Target, human large ribosomal subunit protein eL38: MPRKIEEIKDFLLTARRKDAKSVKIKKNKDNVKFKVRCSRYLYTLVITDKEKAEKLKQSLPPGLAVKELK

Starting binder, a 126-residue nanobody numbered sequentially along its chain: QVQLVETGGGLVQPGGSLRLSCTASGFTFSKYSMNWVRQAPGKGLEWLSGILGLLDVIYYADSVKGRFTISRDNAKNTLYLQMNSLQPDDTAVYFCAKASYPAGIGPEAIDEFDYWGQGTQVTVSS

Computed backbone of the complex, before any changes:
């Protein structure tokens, strides 16, 4: 079961962890999902504001593997 | 030319408050993360707080959380640090620093801060 993160701040902290491996981004009709894979869990943030989602994509740590789905 | 100028330092009694300002020029202020870092006499750099570019997400070091408040005014190109409940061990030179990329925030990013102010002295003493 993926773990839900509710705030952008907490998602970015999770993405900065040493055990964070990758981020997958899926744009859906009504939202954008960001999923960060760490050693133990997959953490998911759901954003409905597409402009904020684009800013979050640009704010991801450098060197983290990022894949946009679709 | 990027410039960062800190003001607002000074001498304050224990328990007192100061508000530092950092006026920025030469870059799109709102795009980049801005950070406060201090250096106590004879010590290394200590990252205190940062505000993320683009999203205005804020982080604090545990040592200052609850006492210090970071903010920015993009219309004035100014970064602020409100410091309350100051103690003698808060005595340091306080720097503002611009990250080289939007996500450059936190103690691990210090090596990627590309521009620094000259610093402002804060002295907390009876």
């Amino acid at each position: 079961m993926p773990r839900k993160i509710e705030e952008i701040k907490d998602f970015l902290l999770t993405a900065r962890r040493k055990d964070a491996k990758s981020v997958k981004i899926k744009k859906n009709k009504d939202n954008v999902k960001f999923k960060v894979r760490c050693s133990r869990y997959l953490y998911t943030l759901v954003i409905t504001d597409k402009e904020k989602a684009e800013k979050l994509k640009q704010s991801l740590p450098p060197g983290l593997a990022v894949k946009e789905l679709k | 030319q990027v410039q960062l100028v800190e003001t607002g330092g000074g001498l304050v009694q224990p328990g007192g408050s100061l508000r530092l300002s950092c006026t920025a020029s030469g870059f799109t202020f709102s795009k980049y993360s801005m950070n406060w870092v201090r250096q106590a006499p004879g010590k290394g750099l200590e990252w205190l707080s940062g505000i993320l570019g683009l999203l205005d997400v804020i982080y604090y070091a545990d040592s200052v959380k609850g006492r210090f408040t970071i903010s920015r005014d993009n219309a004035k190109n100014t970064l602020y640090l409100q410091m309350n409940s100051l103690q003698p061990d808060d005595t340091a030179v306080y720097f503002c620093a611009k990250a080289s990329y939007p996500a450059g925030i936190g103690p691990e990013a210090i090596d990627e801060f590309d521009y620094w102010g000259q610093g402002t002295q804060v002295t907390v003493s009876s």

The site comprised two helical stretches of the target (I8, K9, L12, L13 and R16; K52, K55, L56, Q58 and S59) and the loop residues P61 and P62. All structures and binding effects described here were computed, not measured.

In the starting binder's CDR2, L54 lay against target K55 and Q58, L55 against I8, K55 and L56, and V57 against K9. The backbone of binder I58 hydrogen-bonded to target K9, while binder Y59 rested on K9 and L13 and hydrogen-bonded to the K9 backbone. In CDR3, Y101 touched target P62, A103 met S59 and made a backbone hydrogen bond to R16, and E108 formed a salt bridge with R16. Each variant was built on the best design so far, termed the parent sequence.

Variant 1 combined S to A at position 33, A to G at position 99 and Y to H at position 101: predicted binding went up. Binder positions 33 and 99 had no stable target contact before or after, and histidine lay on target P62 as tyrosine had. The contacts did not explain the gain. All three substitutions were carried forward.

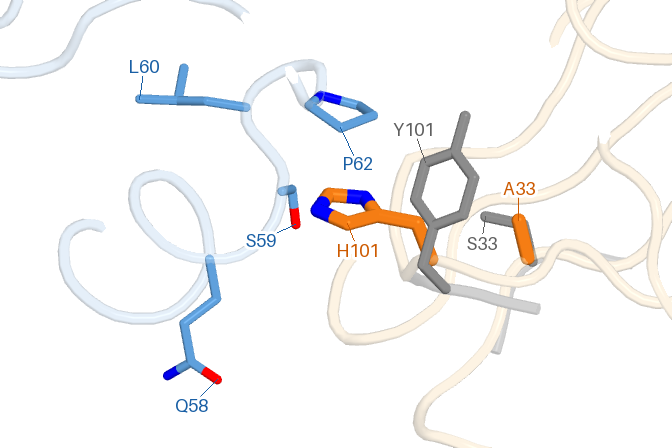
Y to H at position 101 and S to A at position 33, with old side chains gray, new ones orange, and target Q58, S59, L60 and P62 blue. Here and below, any dashes link polar atoms that lie close in one sampled model; the text follows the consensus of the predictions, so the two can differ.

Variant 2, with L to N at position 54, A to S at position 103 and E to G at position 108, was expected to bind less avidly than the parent sequence. It could not be placed reliably on the target. Losing the leucine against target K55 and Q58, or the charge paired with R16, may have mattered, but neither change was tested alone.

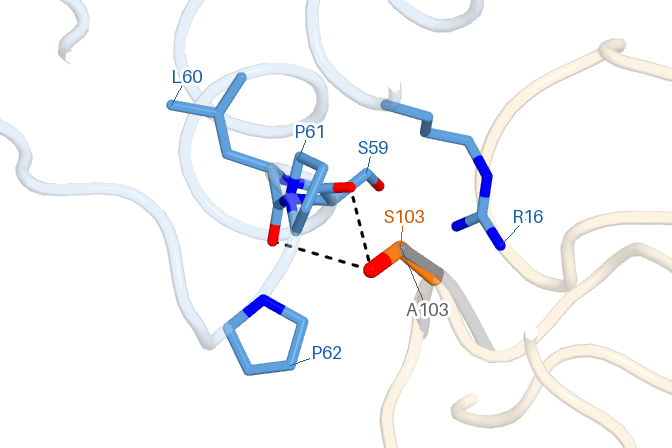
A to S at position 103, with target R16 and S59 to P62.

In variant 3, L to G at position 54, H to Y at position 101 and A to S at position 103 lowered predicted binding relative to the parent sequence. The bound arrangement was again uncertain. Glycine has no side chain to replace leucine's packing, although this variant also shared S103 with the preceding one, so the cause remained ambiguous.

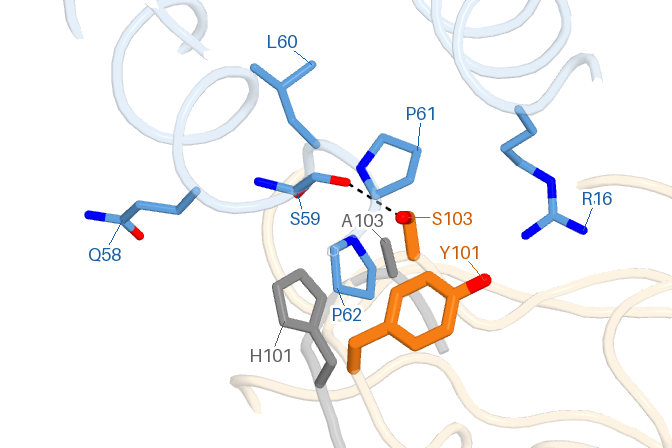
A to S at position 103 and H to Y at position 101, with target R16 and Q58 to P62.

Variant 4 combined Y to D at position 59, H to Y at position 101 and P to Q at position 102: predicted binding fell sharply. No dependable model of the complex emerged. Binder P102 had only grazed the target, whereas Y59 had supplied both packing and a hydrogen bond. A short, charged aspartate would plausibly cover target L13 and the aliphatic stem of K9 poorly, despite the lysine's opposite charge.

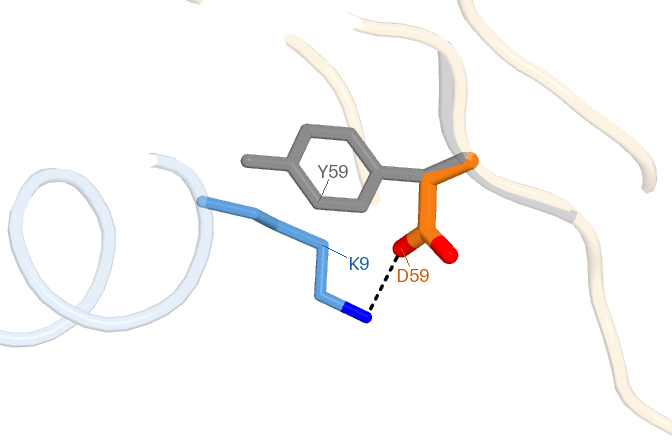
Y to D at position 59, with target K9 and the old binder superimposed on the new pose.

Variant 5, with G to A at position 104, was expected to bind more avidly than the parent sequence. Neither residue touched the target steadily, but neighboring A103 gained contact with target P61, while binder E108 lost its salt bridge to R16. Alanine restricts the backbone more than glycine and may have favored a useful loop shape. The substitution was kept.

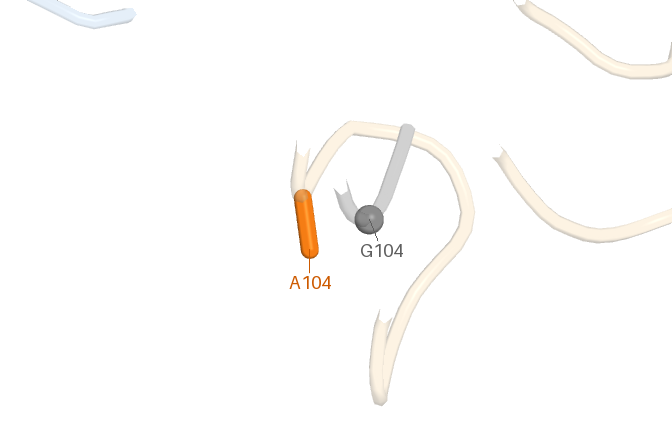
G to A at position 104, with no target residue near enough to draw.

In variant 6, S to Y at position 100, A to I at position 103 and I to V at position 105 reduced modelled binding relative to the parent sequence. I103 reached target L12 and R16 as well as P61, V105 preserved a backbone hydrogen bond to R16, and Y100 found no steady partner. Binder P102 gained contact with S59 and the E108 salt bridge returned, but L54 lost target K55. Added contacts thus did not guarantee a better prediction.

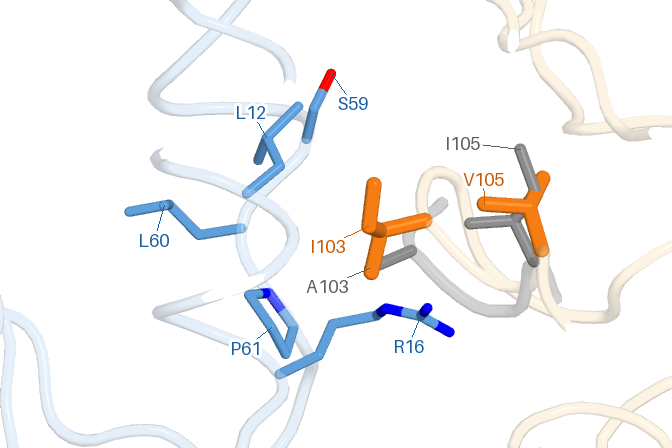
A to I at position 103 and I to V at position 105, with target L12, R16 and S59 to P61.

Variant 7 combined L to T at position 52, H to Y at position 101 and A to I at position 103: predicted binding rose markedly. I103 again spanned target L12, R16 and P61, and Y101 covered P61 as well as P62, while T52 only brushed L12. Binder L55 gained target K52, and P102 gained S59. The larger side chains plausibly suited the nonpolar leucine and proline surfaces, but both had also appeared in poorer variants, and no single substitution could be credited. This became the parent sequence.

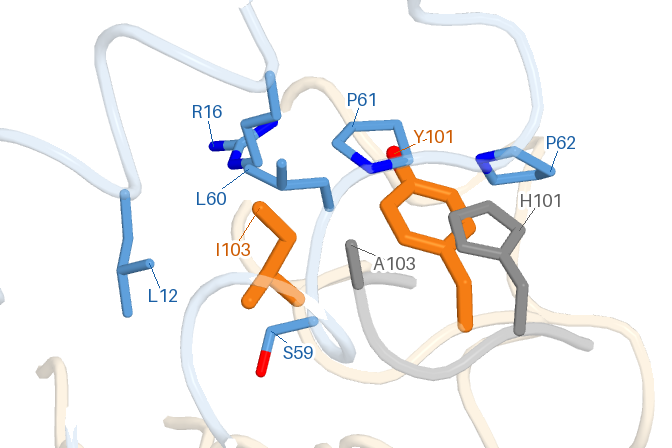
A to I at position 103 and H to Y at position 101, with target L12, R16 and S59 to P62.

Variant 8, with V to L at position 57, was expected to bind less avidly than the parent sequence. Valine had rested on target K9 and L12, whereas leucine met I8 and K9. Binder Y101 gained R16, but L54 lost K55. The longer side chain may have shifted how CDR2 sat against the helices.

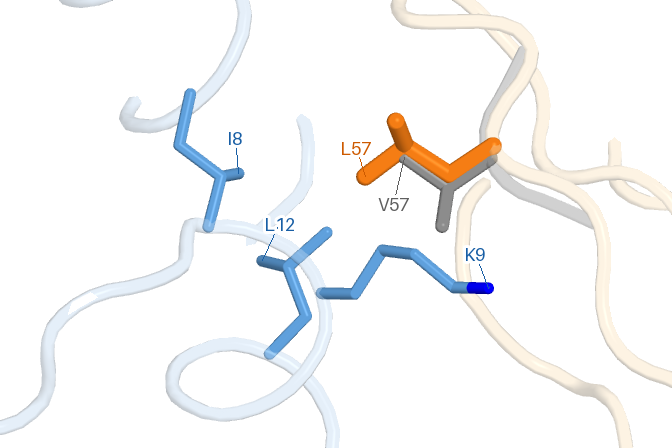
V to L at position 57, with target I8, K9 and L12.

In variant 9, G to W at position 106 put predicted binding far below that of the parent sequence. Glycine had made only glancing contact with target R16, and the variant had no reliable placement. The bulky indole may not have fitted, or the loop may have needed glycine's backbone freedom.

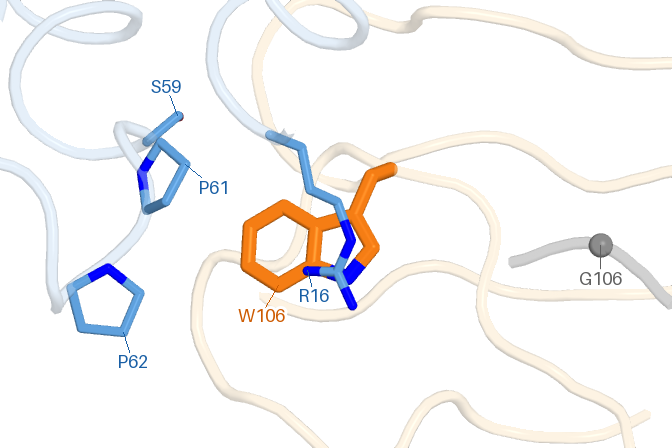
G to W at position 106, with target R16, S59, P61 and P62 and the old binder superimposed on the new pose.

Variant 10 combined V to L at position 57, E to G at position 108 and A to G at position 109: predicted binding went down. L57 touched target I8, K9 and L12, and positions 108 and 109 stayed at the fringe of R16. That arginine gained a hydrogen bond with the binder's I103 backbone and a salt bridge with E112. These contacts did not account for the decline, although adjacent glycines could have loosened CDR3.

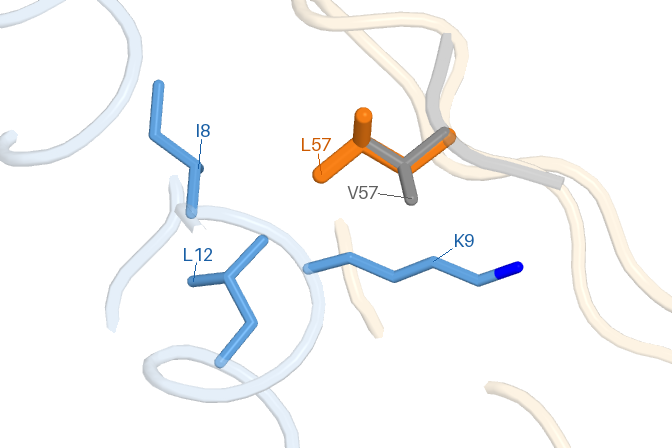
V to L at position 57, beside target I8, K9 and L12.

Variant 11, with A to S at position 33, I to A at position 103 and E to D at position 108, was expected to bind much as the parent sequence did. S33 made no steady contact. A103 kept target L12 but exchanged R16 and P61 for S59, and binder V57 lost L12. In possible compensation, D108 and E112 formed salt bridges with R16, while Y101 hydrogen-bonded to it and reached target L60. The parent sequence was retained.

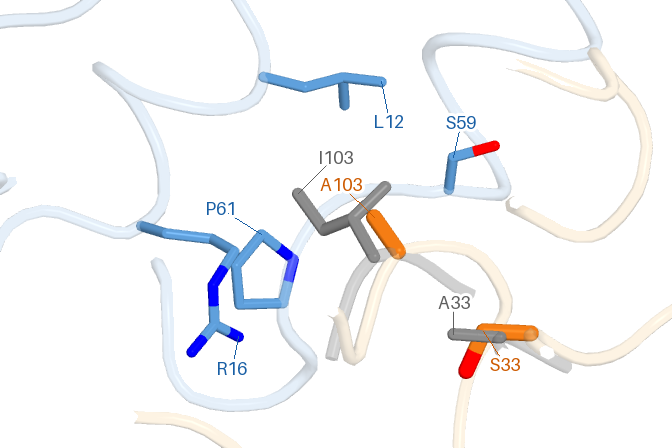
I to A at position 103 and A to S at position 33, with target L12, R16, S59 and P61.

In variant 12, V to L at position 57, I to A at position 103 and E to S at position 108 lowered computed binding relative to the parent sequence. L57 traded target L12 for I8, and A103 gave up packing against R16 and P61 while gaining S59. Target R16 acquired hydrogen bonds with Y101, S108 and the A103 backbone, plus a salt bridge with E112. These polar contacts apparently did not offset the altered packing.

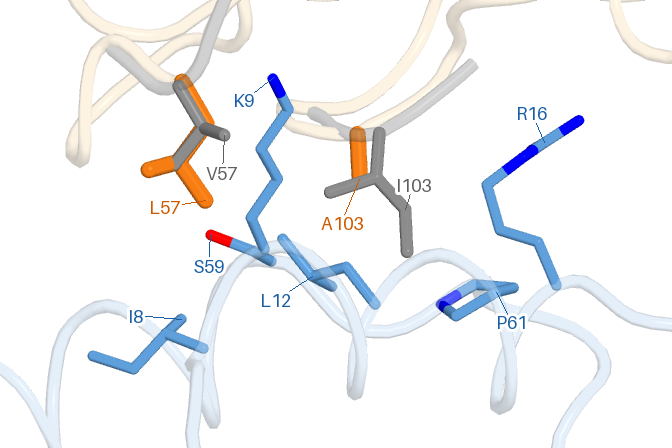
I to A at position 103 and V to L at position 57, with target I8, K9, L12, R16, S59 and P61.

Variant 13 combined V to L at position 57, I to A at position 103 and A to G at position 109: predicted binding stayed about level. L57 and A103 made the same contacts as in variant 12, G109 remained peripheral, and binder Y101 gained target L60. The cost of leucine at position 57 therefore seemed to depend on context. The substitutions were not kept.

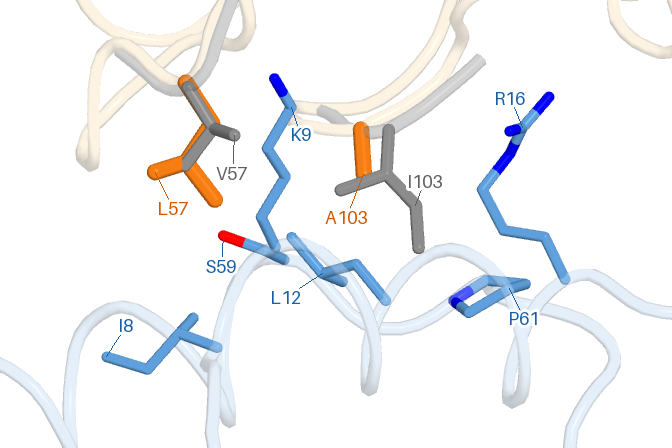
I to A at position 103 and V to L at position 57, beside target I8, K9, L12, R16, S59 and P61.

Variant 14, with I to A at position 103, A to S at position 104 and E to G at position 108, was expected to bind about as avidly as the parent sequence. A103 rested only on target S59, S104 and G108 skimmed R16, and binder I105 lost its backbone hydrogen bond. New contacts from binder Y101 to R16 and L60, and from L55 to I8, may have balanced the losses. The parent sequence was unchanged.

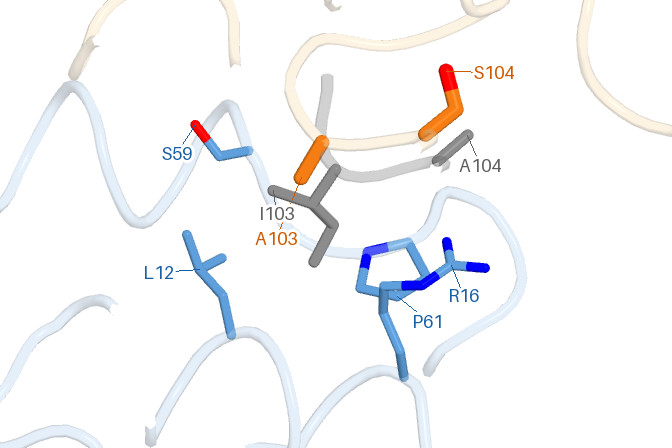
I to A at position 103 and A to S at position 104, with target L12, R16, S59 and P61.

The best design was variant 7, which differed from the start by A33, T52, G99, I103 and A104. Its interface was modelled with confidence, and its predicted binding was far better than that of the starting binder.

Final sequence: QVQLVETGGGLVQPGGSLRLSCTASGFTFSKYAMNWVRQAPGKGLEWLSGITGLLDVIYYADSVKGRFTISRDNAKNTLYLQMNSLQPDDTAVYFCAKGSYPIAIGPEAIDEFDYWGQGTQVTVSS

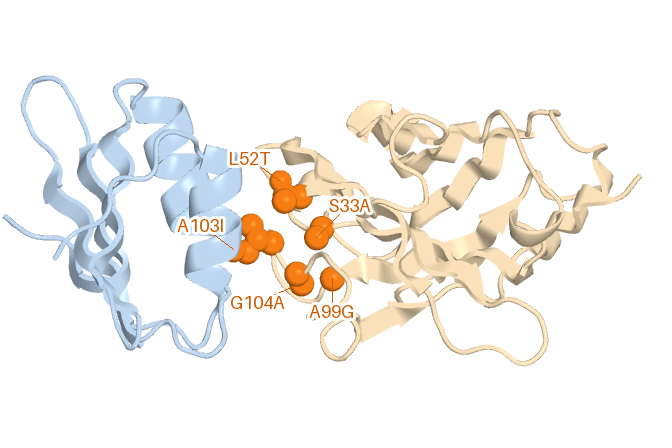
The final complex, with the target pale blue, the binder pale orange and side chains that differ from the start as orange spheres.

Overall, the predictions favored a largely nonpolar binding surface supported by backbone hydrogen bonds. In CDR2, this meant leucines at positions 54 and 55 against the target helix around K55, a compact valine at 57 against K9 and L12, and tyrosine at 59 over K9 and L13. In CDR3, it meant an aromatic ring at 101 against the target prolines, P102 beside S59, and alanine rather than glycine at 104. Isoleucine at 103 bridged target L12, R16 and P61, although alanine did comparably in some combinations. The backbones of binder I58 and I105 held target K9 and R16, respectively.

The predictions disfavored tryptophan at 106 and, in most settings, leucine at 57. Replacing L54 or Y59 also accompanied poorer results, though only in combined variants. Extra salt bridges to target R16 brought no dependable predicted gain.